Q: What is the starting design, and how does it sit on its target?

A: It is a 116-residue nanobody modelled against bacterial thioredoxin, a small redox protein.

Target: MSEEQMLILDDENFYNKTRSGLILVDFYADWCGPCKMLAPVLEAAAARLGSKATIAKLDIDASHKIAGSFQVTSVPTMILFKDGKEVNRLVGLRDEEAIVNFVLAAQ

Starting nanobody: EVQLVESGGGLVQAGGSLRLSCAASGSISGFDAMGWYRQAPGKQRVVVASITNDGLTLYSNSVKGRFTISRDNAKNTVYLQMNSLKPEDTAVYYCWLFKGGRRLYWGQGTQVTVSS

The predicted pose of the binder on its target:
């Protein structure tokens, strides 16, 4: 099975890994059906975005500090960071085109 | 409270078709998505297909082009049309409903067995 080599974020590495560049962070949980459907969509989006942006994942059950800091109360939530600052977010399931357009709009 | 009742499973020859149904009842207004996952013997549950409240459909790569998810809003029922079935599709199929971005409900499951 092809697996996207996404950056894994947690309470310890979040700020260090999101400090620069354009990074889309997928806030997910293992119990979330839509989150599991989103995973292959994010792999395809990452391939299209290439070096323009990084897609990362954060498990809200394993990383309460960061999830709380950004007030993530529903999953999936995709938050877009530019140079360490949140610039926009999407809540809920989206297709590949919507995600790519969302990220590129912040370029 | 949400209740999900699956039906339509059974034994079918490879190459055949089955249609699964999942009727939802209870406090389902404002749901985010419904869908199906399956669990083959000795394997973990994997998602198969989903349909959002506003009609976006997504499929796992293993079923694209063979399975179609659809929804009848009037009956609060989701269907999974499974065509060109293969032995590797053999699994218990579970309907799920996701609500409020936080709450997953699932049914009892229905067995699908595809003989070679």
């Amino acid at each position: 099975m092809s697996e996207e080599q996404m950056l894994i974020l947690d309470d310890e590495n979040f700020y260090n890994k999101t400090r620069s560049g354009l990074i889309l962070v997928d806030f997910y949980a293992d119990w979330c059906g839509p989150c599991k459907m989103l995973a292959p969509v994010l792999e395809a989006a990452a391939a299209r975005l290439g070096s323009k942006a990084t897609i990362a994942k954060l498990d809200i059950d394993a990383s309460h500090k960061i999830a709380g800091s950004f007030q993530v109360t529903s999953v999936p939530t995709m938050i877009l960071f530019k140079d360490g600052k949140e610039v926009n977010r999407l809540v809920g399931l989206r297709d590949e085109e919507a995600i790519v357009n969302f990220v590129l709009a912040a370029q | 409270e949400v209740q999900l009742v699956e039906s339509g499973g059974g034994l079918v020859q490879a190459g055949g078709s089955l249609r699964l149904s999942c009727a939802a009842s209870g406090s389902i207004s404002g749901f985010d998505a419904m869908g199906w996952y399956r669990q083959a013997p000795g394997k973990q549950r994997v998602v198969v297909a989903s349909i959002t409240n506003d009609g976006l459909t997504l499929y796992s790569n293993s079923v694209k082009g063979r399975f179609t998810i659809s929804r009848d809003n009037a009956k609060n029922t989701v269907y999974l049309q499974m065509n060109s079935l293969k032995p590797e599709d053999t699994a218990v199929y579970y309907c799920w409903l996701f609500k409020g971005g936080r709450r997953l409900y699932w049914g009892q499951g229905t067995q699908v067995t595809v003989s070679s």

Every structure and effect here is a prediction, with no binding measurements behind it. Numbering runs sequentially along each chain, without an antibody scheme.

The nanobody's CDR3 covers the target's active site, with W96 against target G33 and P34, and F98 against W31, C32, P34 and V75. Binder G101 makes a backbone-to-backbone hydrogen bond with target V75, and R102 bonds to the backbone of target T73. In CDR2, T52 meets target L93, L56 meets R94 and D95, and L58 meets V41 and L93. Framework V47 rests on target K36 and M37.

Q: What does L58S/F98S/L104R do in the first trial?

A: The predicted effect is strongly negative, and the variant has no reliable placement on the target. Serine probably leaves gaps where L58 covers target V41 and L93 and F98 covers the active site. Arginine also adds charge where L104 grazes target W31 and G33. Their shares cannot be separated.

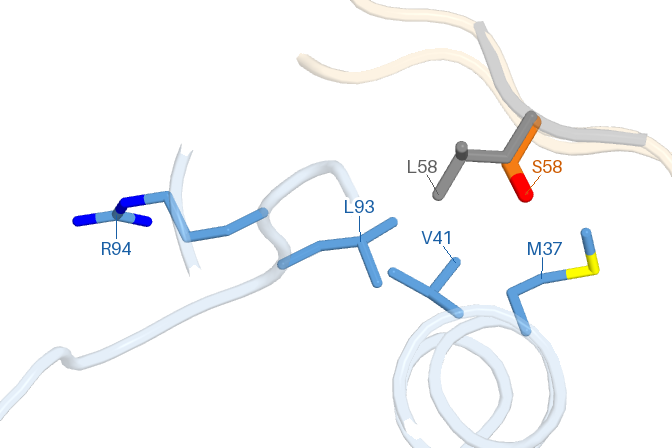
L58S near target M37, V41, L93 and R94, overlaid on the earlier pose, with the old side chain gray, the new one orange and target residues blue. Only one of the repeated predictions is pictured each time, with dashes for its possible hydrogen bonds; only those that persist from model to model count as bonds in the text.

Q: Trial 2 applies F98Y/G101T/R102N to the starting design. How does it fare?

A: The effect is large and negative, with no dependable pose. Tyrosine brings a hydroxyl to the mostly nonpolar patch around target P34. Threonine may restrict the backbone that pairs with target V75, and asparagine may not reach target T73 as arginine does.

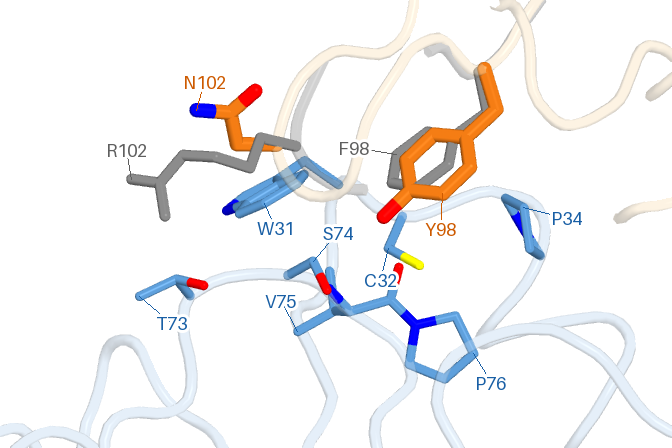
F98Y and R102N beside target W31, P34, T73 and V75, overlaid on the earlier pose.

Q: And S50T/Y59V in trial 3?

A: This pair has a positive predicted effect and becomes the best design so far. S50 only brushes target M37 and L93, whereas T50 sits firmly against both, plausibly because its extra methyl group fills space between those hydrophobic side chains. V59, like the tyrosine it replaces, just skims M37. Binder L58 loses target V41 and now lies against M37, L93 and D95. The contacts point toward T50, but neither mutation is tested alone.

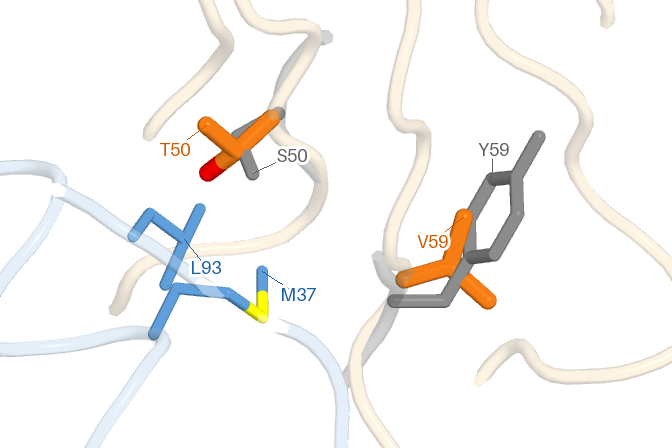
S50T and Y59V with target M37 and L93.

Q: With those two carried forward, what comes of L56F/F98I in trial 4?

A: A sharply negative effect, leaving the binding mode uncertain. L56 lies along target L93, R94 and D95, where a rigid ring may fit poorly. Isoleucine branches close to the backbone and may not follow the surface that F98 covers around target P34.

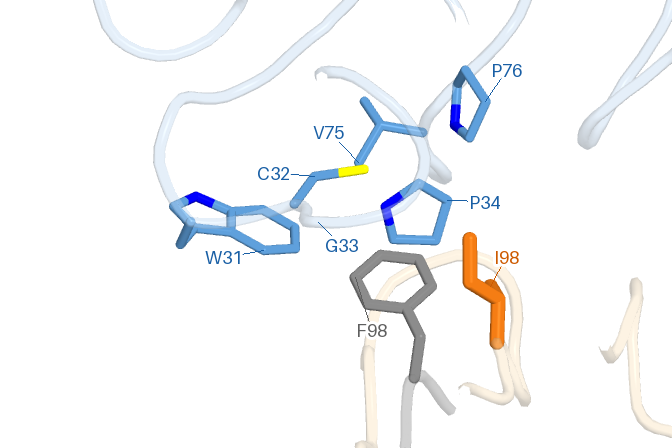
F98I among target W31, C32, P34 and V75.

Q: What about L56F/V59S/G101D in trial 5?

A: The prediction is again heavily negative, without a settled pose. V59 has little target contact to lose. Aspartate, however, replaces a flexible glycine with a charged residue right at the backbone bond to target V75. L56F recurs, but its own effect remains unknown.

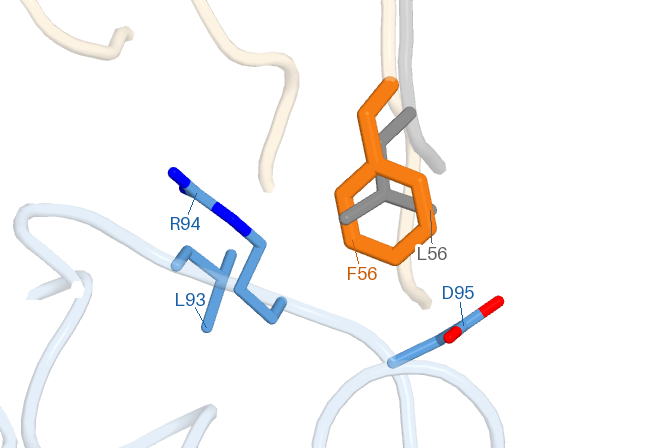
L56F next to target L93, R94 and D95.

Q: Trial 6 makes G101Y/R102L, both in CDR3. What happens?

A: The effect is negative by a wide margin, and no clear complex emerges. In the best design so far, R102 leans on target W31 and hydrogen bonds to the T73 backbone. Leucine's side chain cannot donate such a bond, and tyrosine may crowd the neighbouring backbone pairing with target V75.

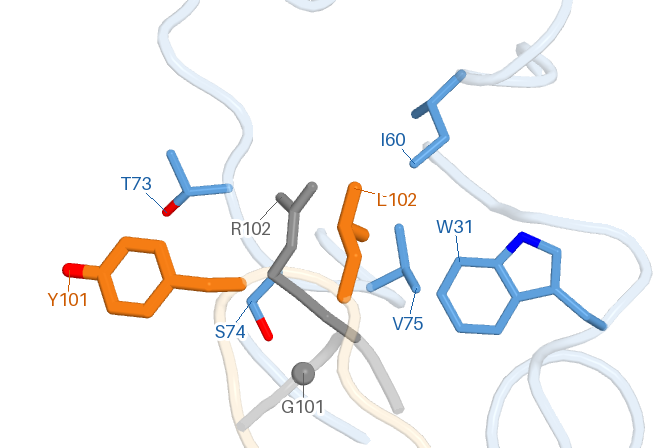
G101Y and R102L near target W31, T73, S74 and V75.

Q: How does T50R/L58M/F98L do in trial 7?

A: Its predicted effect is very negative, and its position on the target is unresolved. T50R puts a long, charged side chain where a small one nestles against target M37 and L93, a plausible clash. L58M beside it and F98L at the active site both stay hydrophobic while changing shape. None is isolated.

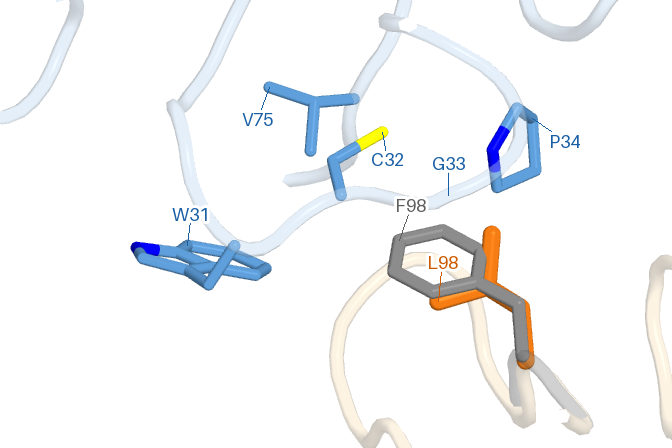
F98L by target W31, C32, P34 and V75, overlaid on the earlier pose.

Q: What follows from L56P/R102Y in trial 8?

A: A large negative effect, with no trustworthy pose. Proline constrains the CDR2 backbone and removes the leucine lying along target L93 to D95. Tyrosine could in principle stack on target W31, but may not reproduce arginine's bond to T73.

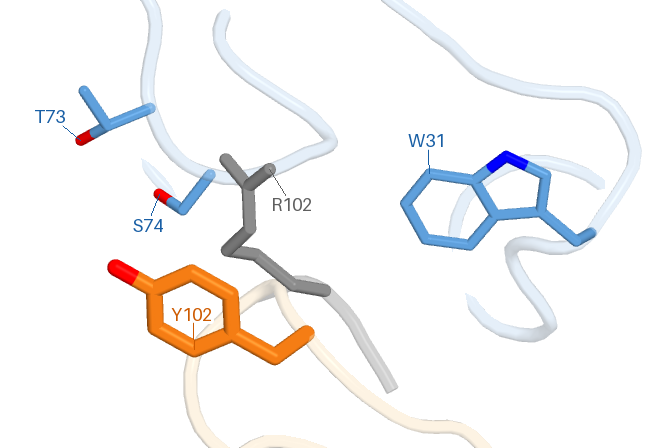
R102Y with target W31, T73 and S74, overlaid on the earlier pose.

Q: Trial 9 combines F98I/R102L. What is the result?

A: Strongly negative, with the docking left in doubt. Both original binder residues touch target W31, so replacing them together may loosen the hold on that ring, besides giving up the arginine's hydrogen bond.

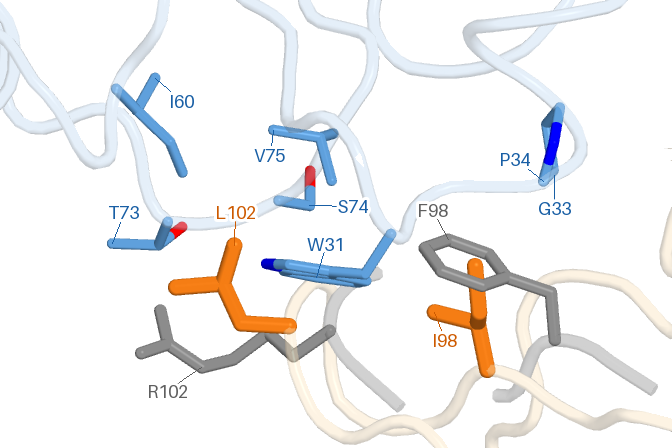
F98I and R102L around target W31, P34, T73 and V75.

Q: And T52M/F98Q/G101K in trial 10?

A: The predicted effect is steeply negative, and no pose is convincing. Methionine needs more room than T52 occupies against target L93. Glutamine brings a polar amide to the nonpolar surface of target P34 and V75, and lysine adds bulk and charge at the backbone pairing. Any of these could contribute.

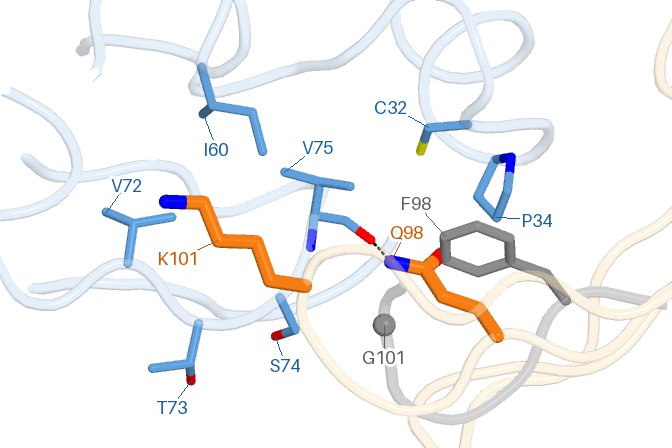
F98Q and G101K near target C32, P34, S74 and V75.

Q: Where does F98Y/R102V lead in trial 11?

A: To another large negative effect and an ill-defined complex. Valine's short side chain cannot bond to target T73, and tyrosine's hydroxyl may lack a partner near target V75. Both trials with F98Y also replace R102, so the tyrosine cannot be judged separately.

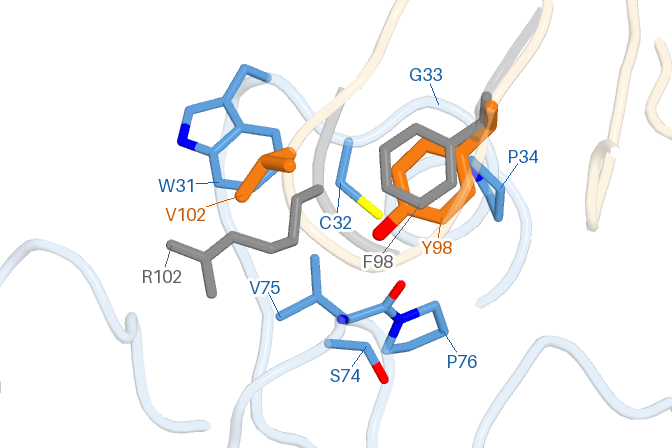
F98Y beside target W31, C32, P34 and V75, overlaid on the earlier pose.

Q: Trial 12 is W96Y/F98K/G100D. How does it compare?

A: Relative to the best design so far, the effect is deeply negative, with no firm placement. Tyrosine offers target G33 and P34 a smaller ring than W96 does, and lysine would probably bury a charge at the active site. G100D adds another charge where the binder lightly touches target S74.

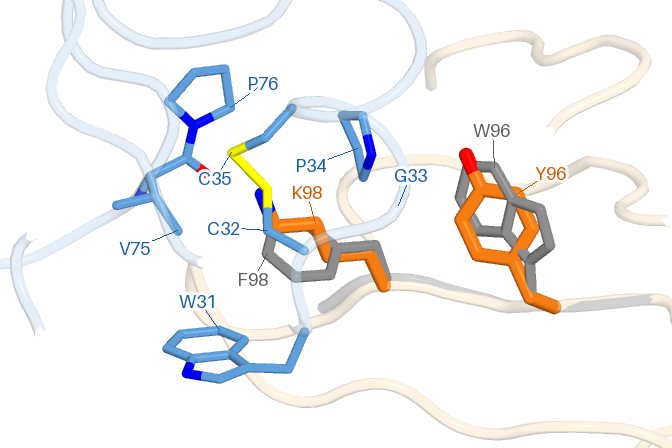
W96Y and F98K near target W31, G33, P34 and V75, overlaid on the earlier pose.

Q: What does T52Y/L56K/R102K do in trial 13?

A: It has a strongly negative effect and yields no reliable pose. T52Y and L56K bring bulk and charge to binder positions that touch target L93. R102K keeps the positive charge but loses the flat guanidinium group, which suits both aromatic rings like target W31 and hydrogen bonding.

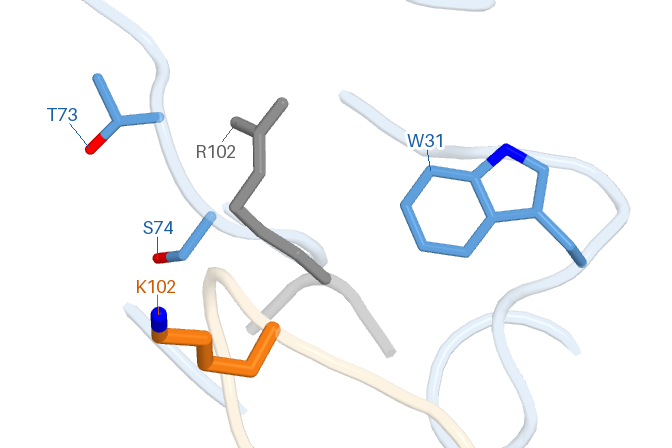
R102K with target W31, T73 and S74, overlaid on the earlier pose.

Q: And L58F/G101D in trial 14?

A: The prediction is markedly negative, the arrangement uncertain. Phenylalanine is hydrophobic but may be too wide for leucine's place against target M37, L93 and D95. G101D could again disturb the backbone bond to target V75.

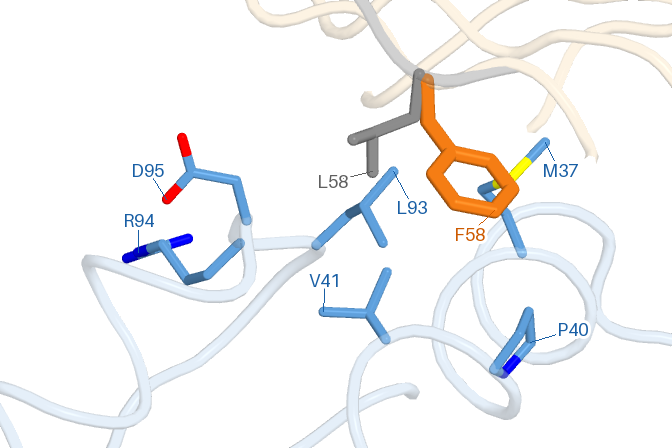
L58F among target M37, V41, L93 and D95, overlaid on the earlier pose.

Q: How does L58R/W96T turn out in trial 15?

A: The effect is large and negative, and the nanobody finds no definite position. Arginine might pair with target D95, but it would also bring charge to M37 and L93. Threonine is probably too small to cover target G33 and P34 as tryptophan does.

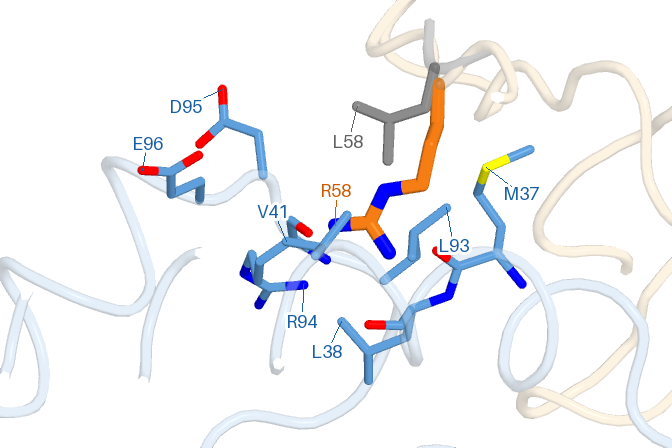
L58R near target M37, L93, D95 and E96, overlaid on the earlier pose.

Q: What about L56W/V59T/G101T in trial 16?

A: Severely negative, again without a credible pose. V59T is a mild swap at the edge of target M37. Likelier causes are tryptophan's bulk along target L93 to D95, or threonine's branching where glycine pairs with target V75.

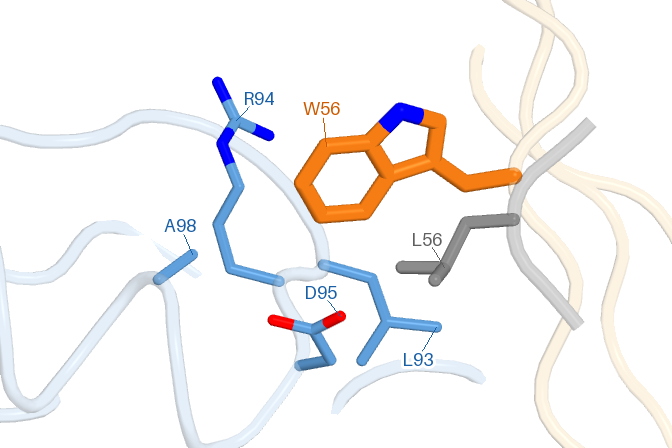
L56W beside target L93, R94, D95 and A98.

Q: Trial 17 makes F98L/R103Y/L104M. What is its effect?

A: The predicted effect is positive, making this the best design so far. L98 keeps target P34 but gives up phenylalanine's contacts with W31, C32 and V75. M104 settles against target W31, which L104 only grazes, so the flexible methionine may compensate. R103 lightly touches that same tryptophan, while Y103 has no lasting target contact. The contacts do not fully explain the gain, and no single mutation can be credited. Still, leucine is evidently tolerated at 98 here, suggesting that the loss in trial 7 depends on the accompanying mutations.

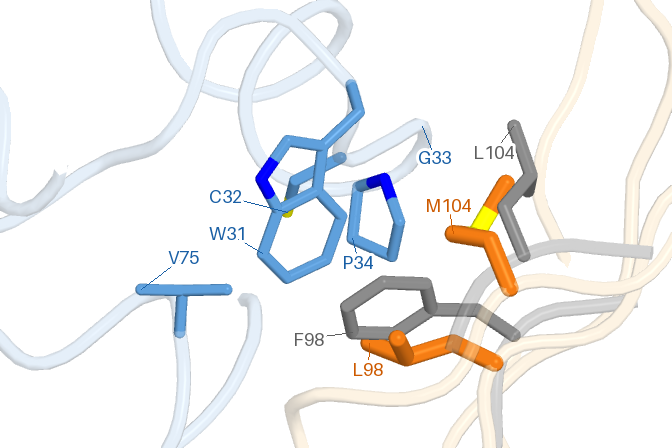
F98L and L104M with target W31, C32, G33, P34 and V75.

Q: Which design is best overall?

A: The one from trial 17, carrying S50T/Y59V/F98L/R103Y/L104M. Its predicted advantage over the start is large, and its interface is modelled with confidence.

Final nanobody: EVQLVESGGGLVQAGGSLRLSCAASGSISGFDAMGWYRQAPGKQRVVVATITNDGLTLVSNSVKGRFTISRDNAKNTVYLQMNSLKPEDTAVYYCWLLKGGRYMYWGQGTQVTVSS

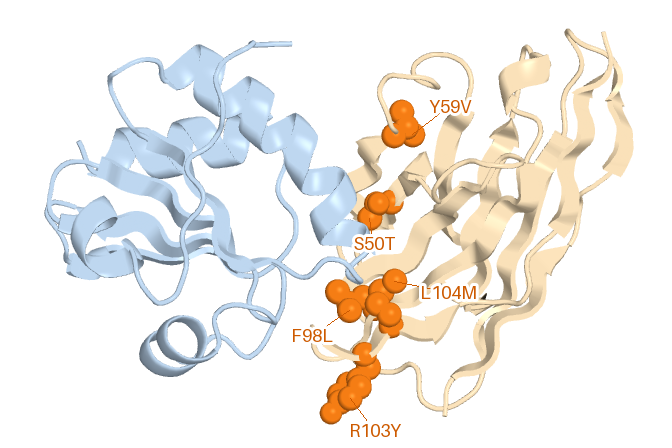
The whole final complex, with the target pale blue, the binder pale orange and side chains that differ from the start as orange spheres.

Q: What does this target want from a binder?

A: The predictions favor close, largely hydrophobic coverage of two patches. At the active site, binder W96 lays a broad ring over target G33 and P34, framework Y37 meets G33, L98 meets P34, and M104 covers W31. Position 98 appears to suit a nonpolar side chain, which need not be aromatic. Alongside, G101 supplies the backbone bond to target V75.

Around target M37 and L93, they favor compact threonines at binder positions 50 and 52 and leucines at 56 and 58, with V47 against target K36 and M37.

They disfavor variants that put charge or extra bulk at those CDR2 positions, make 98 polar, shrink W96 or replace G101. Keeping R102 also looks prudent, since every variant replacing it fares much worse, although it is not among the final design's main contacts. All of these warnings come from combined mutations, so each is an inference about the individual position.